# Antibody Fv variants against a bacterial DUF2185 domain-containing protein

The target is a bacterial DUF2185 domain-containing protein, possibly a single domain of it: MQPIDENPNKAVLTTRYVIKNNSPVVCVIYDEDGDWQFLGIEEIDESDAVVLSMKEMIKHDGTLCNIPELECGQSAVRENIHSPWRIE

Starting Fv (heavy and light residues are prefixed H: and L:, target residues have no prefix, and each chain is numbered sequentially): VH: EVQLVQSGAEVKKPGESLKISCKGSGYDFTSYWIGWVRQMPGKGLEWMGMISPSSGKTYYSEKFKVQVTISADKSISTAYLQWSSLKASDTAMYYCARWDISGKASTWYWGQGTLVTVSS VL: DIVMTQTPLSLSVTPGQPASISCRSSQSLNDRLGDIDLHWYLQKPGQSPQLLIYEASNRFSGVPDRFSGSGSGTDFTLKISRVEAEDVGVYYCMQDLHFPVTFGQGTKVEIK

Structure prediction before any mutation:
């Protein structure tokens, strides 16, 4: 599954740093339940979490379209916004 | 420059099948969804559904889900809209459009339209 | 689905006079990014739709400055400060916040 192929209405999790501070997304988690997290470099707690649609997440960061195909339980990471993604 | 070129006008009878095409050029065809929009005579625009040419995944408006099939052949940069059995009520103009989920507006590149006339 | 309602459905305008078209959505179109996912299209006679205004108020490339958009939440307006003969056609509002994407019914603008 790639973010671009997900239901555009699906709720996903990110952080206030990614959305408000334009922190680059460097870690994408596709968990065992088929839910998505889009994380920057920052350490976070519950008050930092932001929920939006997959459509909104991709609109915010179009480079998420380049994430390789993930299976449930996989993550994709990169050094910065200009680096290639790798699966962990 | 981005272009979407659709197949020519069709005149059909009820019960016939039809497949119309939309060929994209001037961009990476597999990087964007292709959507289809219906405009019945004298009526407004209705979003029918869209396809990802890279994965083949489709999302349909509930109204059109059973009535049409959307497909793509990425090797020739072409999307399709298909009916197995046309009805007179399928008489309409059909547009394809490039859908950019990441864009500030999802679409601003449209095909020229394909007029489908279904009459007995 | 988000219902988009336009008024008026038809507008006859003397050349050089202003025109105003209203669009109302059944839900707020303010997204979580702080954007407004409301767009305006013009379909000239015999042509495909063309984008005029994106995100409520931004003119698309090549669109004359006599076109302006405003509004937020559920209430939106397209204004043409001085209608010209080339502005004839049907104007649609469209939302892409939620799928399926939905259009208003259209407003036909004619020269009187």
């Amino acid at each position: 599954m790639q973010p671009i192929d997900e239901n555009p209405n699906k709720a996903v999790l990110t952080t206030r740093y990614v959305i408000k501070n334009n922190s680059p997304v460097v870690c994408v988690i596709y968990d065992e339940d088929g839910d998505w997290q889009f994380l920057g470099i920052e350490e976070i707690d519950e008050s930092d979490a932001v929920v939006l649609s997959m459509k909104e997440m991709i609109k915010h960061d179009g480079t998420l379209c380049n994430i390789p195909e993930l299976e449930c339980g996989q993550s994709a990471v990169r050094e910065n916004i200009h680096s290639p993604w790798r699966i962990e | 420059e981005v272009q979407l070129v659709q197949s020519g006008a069709e005149v059909k009878k009820p019960g016939e099948s039809l497949k119309i095409s939309c060929k994209g050029s001037g961009y990476d065809f597999t990087s964007y969804w292709i959507g289809w929009v219906r405009q019945m005579p004298g009526k407004g625009l209705e979003w029918m559904g869209m396809i990802s040419p890279s994965s083949g995944k489709t999302y349909y408006s509930e109204k059109f889900k059973v009535q049409v099939t959307i497909s793509a052949d990425k090797s020739i940069s072409t999307a399709y809209l298909q009916w197995s059995s046309l009805k007179a009520s399928d008489t309409a103009m059909y547009y394809c459009a490039r859908w950019d989920i990441s864009g500030k507006a999802s679409t601003w590149y449209w095909g020229q339209g394909t007029l489908v006339t279904v009459s007995s | 689905d988000i219902v988009m309602t336009q008024t008026p459905l038809s507008l006859s305008v003397t050349p050089g006079q202003p025109a105003s078209i209203s669009c109302r959505s059944s839900q707020s179109l303010n997204d979580r990014l702080g954007d407004i996912d409301l767009h305006w299209y013009l379909q000239k006679p015999g042509q495909s739709p063309q984008l005029l205004i994106y995100e409520a108020s931004n003119r698309f490339s090549g669109v004359p400055d006599r076109f302006s958009g405003s509004g937020s939440g559920t209430d939106f307006t397209l204004k043409i400060s001085r209608v010209e003969a080339e502005d004839v056609g049907v104007y649609y509002c469209m939302q892409d916040l939620h799928f399926p994407v939905t259009f208003g019914q259209g407003t036909k603008v004619e020269i009187k």

All structures and binding outcomes here come from computation, not measurement.

## Variant 1: H:S102Y and L:D31P

H:S102 rests against I58, while L:D31 forms a salt bridge with K59 and lies against the like-charged E56. The variant is a far poorer predicted binder, so the starting Fv remains the working design.

The tyrosine keeps I58 and hydrogen-bonds to the I4 backbone, but H:W33 loses its packing against I4, and H:I101 against K55 and I58. The proline touches only E56. Crowding by the ring and the lost salt bridge may both contribute.

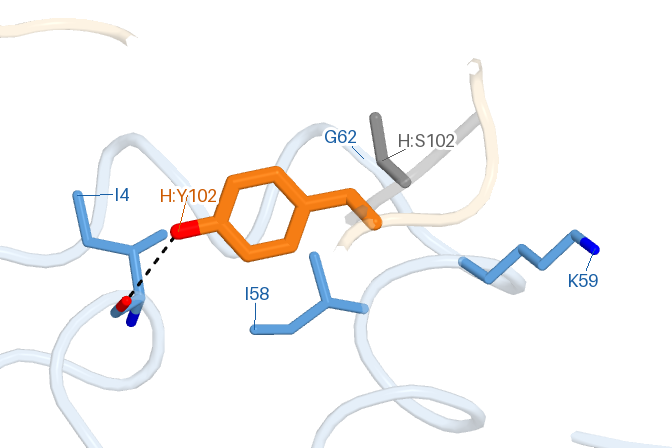
H:S102Y beside I4, I58, K59 and G62, with the old side chain gray, the new one orange and target residues blue. Here and below, any dashes link polar atoms that lie close in one sampled model; the text counts only contacts that most of the models share.

## Variant 2: H:S55D and L:D35Y

H:S55 hydrogen-bonds to D5, and L:D35 pairs with K59. Mutating both gives a poorer predicted binder, which is set aside.

H:D55 puts a negative charge next to D5. L:Y35 touches K59 without balancing its charge, and the bridge from L:D31 to K59 also disappears. Both sites probably suffer from worse charge matching.

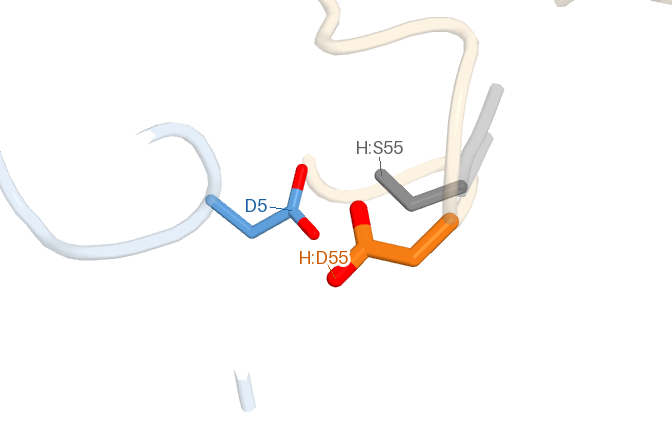
H:S55D next to target residue D5.

## Variant 3: H:I101V and H:S102R

In CDR-H3, H:I101 lies against K55 and I58, and H:S102 against I58. This pair yields a better predicted binder and becomes the working design.

The smaller valine keeps both contacts and adds I4, while the arginine leaves I58 for G62 and C65. H:Y59 loses a hydrogen bond to the D5 backbone. The loop may fit the surface better, though neither mutation can be credited alone.

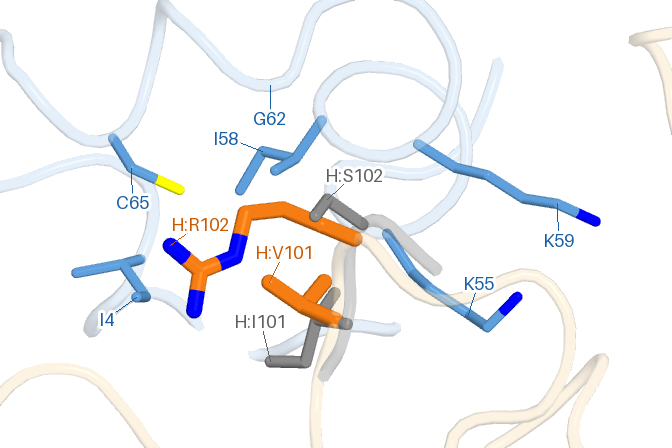
H:I101V and H:S102R among I4, K55, I58, K59, G62 and C65.

## Variant 4: H:S31W and L:D96Q

H:S31 only grazes I4. L:D96, in CDR-L3, contacts K55 and hydrogen-bonds to it through its backbone. The result is a much poorer predicted binder, and both mutations are dropped.

The tryptophan merely brushes I4 and N66. The glutamine stays against K55 without the hydrogen bond, and L:D37 loses its bridge to K59. Removing an acid near these lysines is a plausible cause, although the added bulk could also matter.

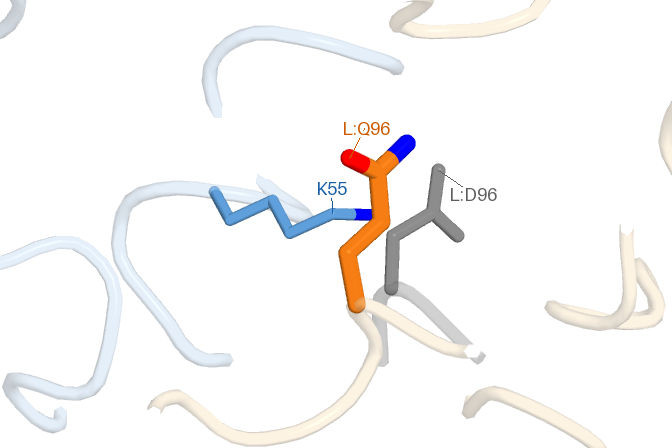
L:D96Q beside target residue K55.

## Variant 5: L:D37Y and L:E55Y

L:D37 in CDR-L1 and L:E55 in CDR-L2 each form a salt bridge with K59. With two tyrosines, the Fv is a far poorer predicted binder, and the working design stands.

The complex cannot be modelled reliably, so the new contacts are unknown. Bulky neutral rings are probably poor substitutes for carboxylates around a lysine.

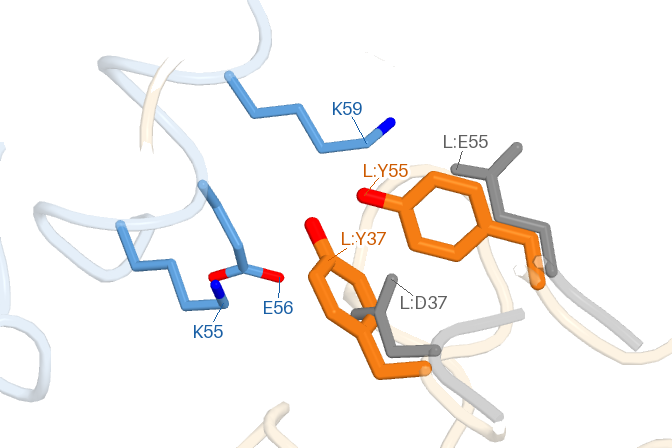
L:D37Y and L:E55Y with K55, E56 and K59.

## Variant 6: L:L33Y and L:F99I

L:L33 nestles against E56, K59 and H60. L:F99 covers P8, and its backbone hydrogen-bonds to N9. The variant is discarded as a much poorer predicted binder.

No dependable binding geometry emerges. Tyrosine may be too large for the leucine's place, and isoleucine lacks the flat aromatic face that suits a proline, but these remain conjectures.

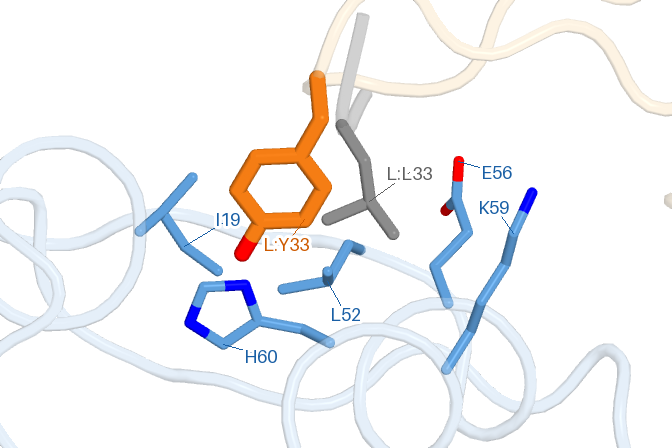
L:L33Y, overlaid on the earlier design's pose, near I19, L52, E56, K59 and H60.

## Variant 7: L:D35R and L:F99L

L:D35 is an acidic partner of K59, and L:F99 contacts P8 and N9. A far poorer predicted binder results, and neither mutation is kept.

The placement of the Fv is again too uncertain to read contacts. Arginine would be expected to repel K59, but that effect cannot be separated from the loss of the phenyl ring.

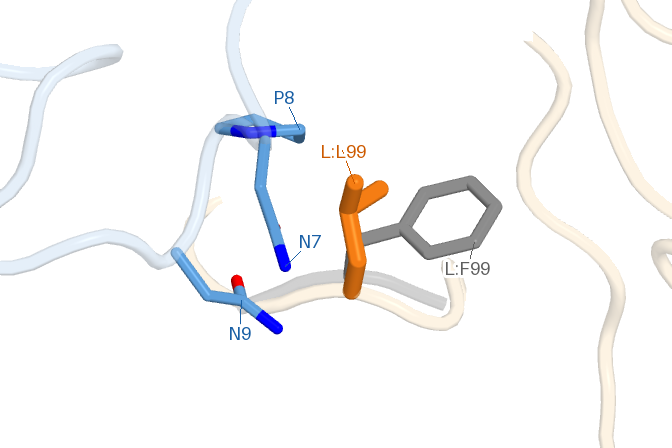
L:F99L, superimposed on the earlier design's pose, with N7, P8 and N9.

## Variant 8: H:S54G and H:K57N

In CDR-H2, H:S54 makes glancing contact with D5, and H:K57 with M1 and D5. The variant is about as good a predicted binder as the working design, which is retained.

Glycine has no stable contact, while asparagine hydrogen-bonds to the D5 backbone. Elsewhere, L:L33 gains I19 and H:V101 loses I4. The old side chains may contribute little here, or small gains and losses may cancel.

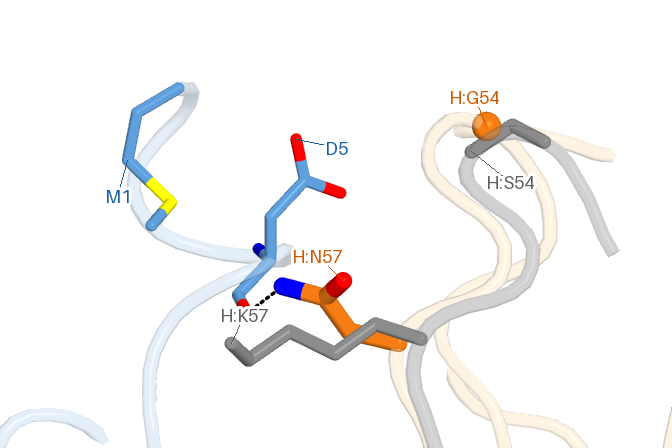
H:S54G and H:K57N near M1 and D5.

## Variant 9: H:R102Q and L:L33R

H:R102 reaches G62 and C65, while L:L33 sits against E56, K59 and H60. Together the mutations make a far poorer predicted binder and are not carried forward.

There is no trustworthy model of this complex. One possibility is that arginine at L:33 spoils a nonpolar contact while bringing positive charge close to K59.

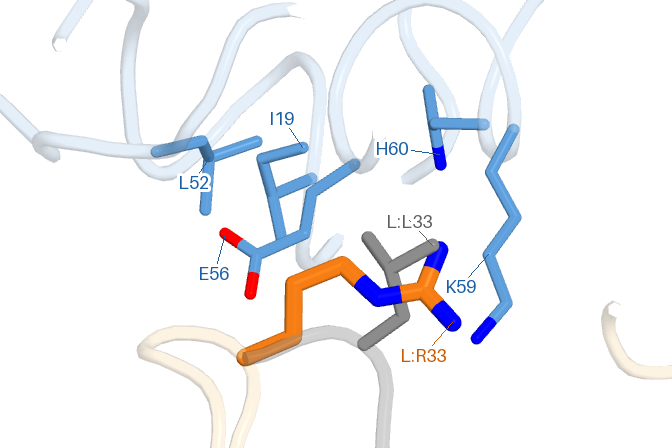
L:L33R with I19, L52, E56, K59 and H60.

## Variant 10: L:D31E and L:L97G

L:D31 bridges to K59 from beside E56, and L:L97 skims K55 and E56. This Fv is a much poorer predicted binder, leaving the working design unchanged.

The glutamate bridges to both K55 and K59, though it remains near E56, and the glycine lightly touches N9 and K55. Across the interface, H:Y59 loses its packing against E6 and P8, and H:R102 loses G62. The longer acid or a more flexible CDR-L3 may shift the Fv, outweighing the added salt bridge.

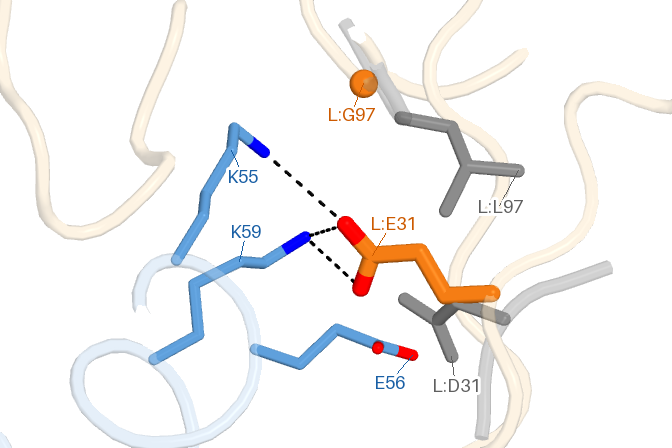
L:D31E and L:L97G beside K55, E56 and K59.

## Variant 11: H:K57N and H:V101I

H:K57 brushes M1 and D5, and H:V101 contacts I4, K55 and I58. The combination is a poorer predicted binder and is dropped.

Asparagine again bonds to the D5 backbone. The restored isoleucine keeps K55 and I58 but not I4, and H:R102 gains I58. Since variant 8 tolerates H:K57N, suspicion falls on the isoleucine. That variant also loses the I4 contact, however, so this loss alone does not explain the result.

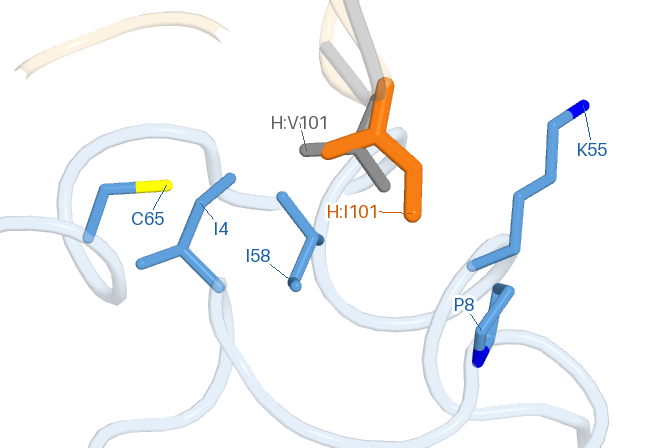
H:V101I among I4, P8, K55, I58 and C65.

## Variant 12: H:S55A and H:R102Q

H:S55 touches and hydrogen-bonds to D5, and H:R102 lies against G62 and C65. The outcome is a better predicted binder, so both mutations enter the working design.

Alanine stays against D5 and bonds to it through its backbone, while glutamine has no persistent contact. H:W33 trades D5 for P8 and K55, H:S52 gains a hydrogen bond to the I4 backbone, and H:V101 loses I4. The benefit may come from this resettling of neighbors, with each mutation's share unknown. Tolerance of H:R102Q here points to L:L33R as the likelier problem in variant 9.

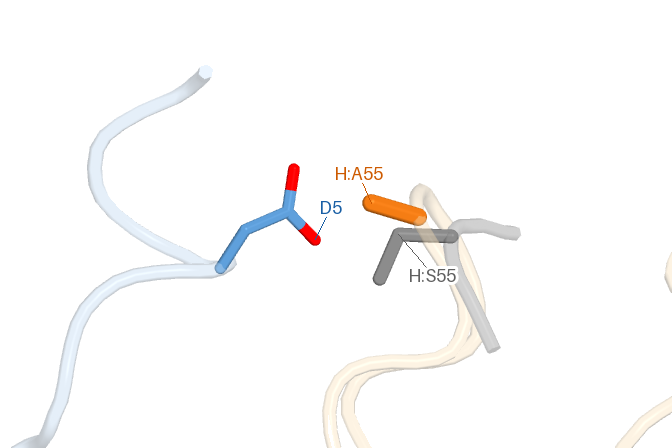
H:S55A next to target residue D5.

## Variant 13: H:S54G and H:K57V

H:S54 now hydrogen-bonds to Q2 and D5, and H:K57 lies against D5. Replacing them produces a poorer predicted binder, so both stay.

Glycine makes no lasting contact, and valine hardly reaches D5. H:S54G may cost more than in variant 8 because the serine now has hydrogen bonds to lose, although the different substitution at H:57 could also be responsible.

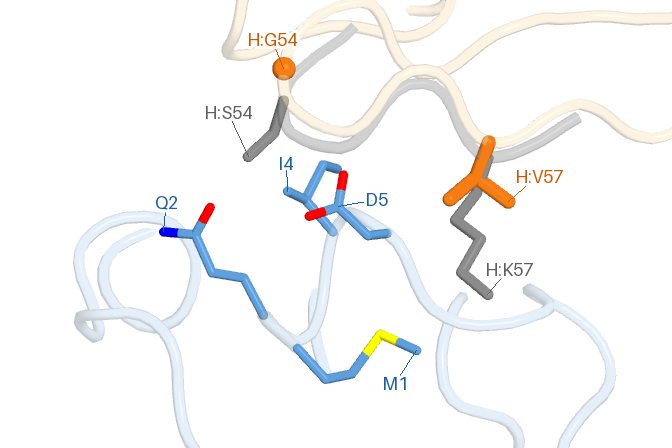
H:S54G and H:K57V with M1, Q2, I4 and D5.

## Variant 14: L:D37E and L:L38V

L:D37 bridges to K55 and K59, whereas L:L38 has no regular contact with the target. The variant is neither a better nor a poorer predicted binder and is not adopted.

Glutamate preserves both bridges, and valine stays off the target. L:L97 gains E56 as L:H98 loses N9. Charge seems to matter more than exact length at L:37.

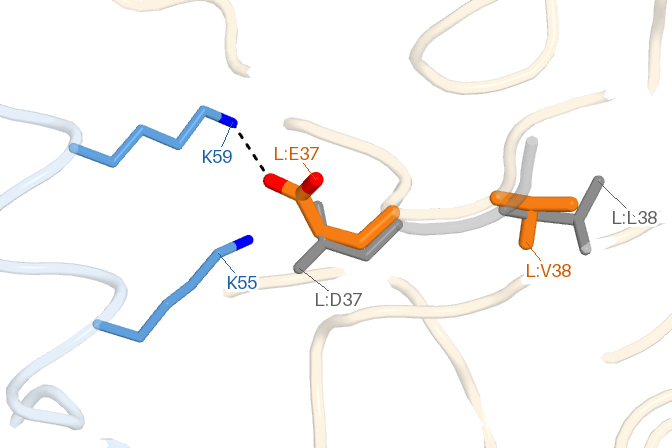
L:D37E and L:L38V with K55 and K59.

## Variant 15: H:S106T and L:F99L

H:S106 grazes K55 and K59. L:F99 lies against P8 and K55, with its backbone bonded to N9. This pair gives a poorer predicted binder and is left out.

Threonine settles against K59, and leucine keeps P8 and the N9 bond but loses K55. H:W99 gives up I58 and K59 while gaining P8, and H:W33 loses K55. The altered aromatic packing may outweigh new contacts from H:V101 and H:Q102.

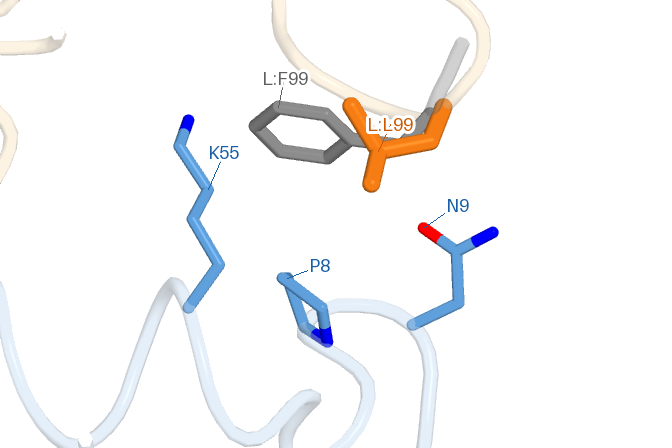
L:F99L beside P8, N9 and K55.

## The final design

Variant 12 is the best predicted binder overall, and its interface is modelled with confidence. It differs from the start by H:S55A, H:I101V and H:S102Q.

Final sequence: VH: EVQLVQSGAEVKKPGESLKISCKGSGYDFTSYWIGWVRQMPGKGLEWMGMISPSAGKTYYSEKFKVQVTISADKSISTAYLQWSSLKASDTAMYYCARWDVQGKASTWYWGQGTLVTVSS VL: DIVMTQTPLSLSVTPGQPASISCRSSQSLNDRLGDIDLHWYLQKPGQSPQLLIYEASNRFSGVPDRFSGSGSGTDFTLKISRVEAEDVGVYYCMQDLHFPVTFGQGTKVEIK

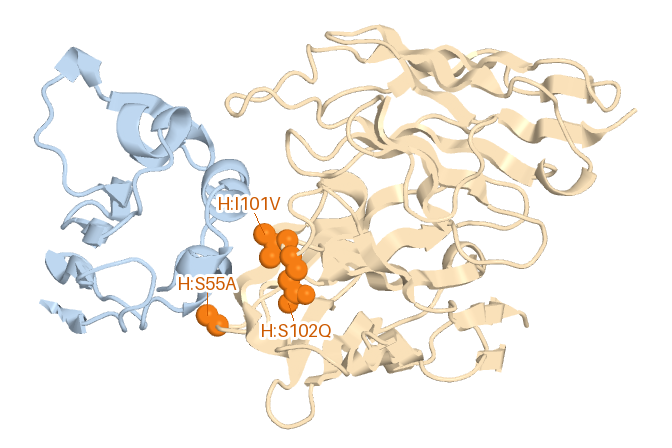
The whole final complex, with the target pale blue, the binder pale orange and side chains that differ from the start as orange spheres.

## What this target wants from a binder

The predictions favor light-chain acids around the helical lysines K55 and K59. L:D31, L:D35 and L:E55 pair with K59, L:D96 with K55, and L:D37 with both. Every variant removing one of these charges is a poorer predicted binder. Glutamate is tolerated at L:37, whereas at L:31, combined with L:L97G, it is strongly disfavored.

Nearby, the models favor leucine at L:33, against I19, E56, K59 and H60, with L:R32 bonding to the V51 backbone. Aromatic rings at H:W33, H:Y59 and L:F99 surround P8, and H:W99 lies along K55, I58 and K59.

Around D5, the predictions favor small neutral residues: hydrogen-bonding serines at H:52 and H:54, and alanine at H:55. Valine appears preferable to isoleucine at H:101, and H:102 seems not to need a direct contact.

The predictions argue against an acid beside D5, arginine near K59, tyrosine at L:33 or H:102, and aliphatic replacements for L:F99. Because the mutations all come in pairs, these single-position preferences remain inferences.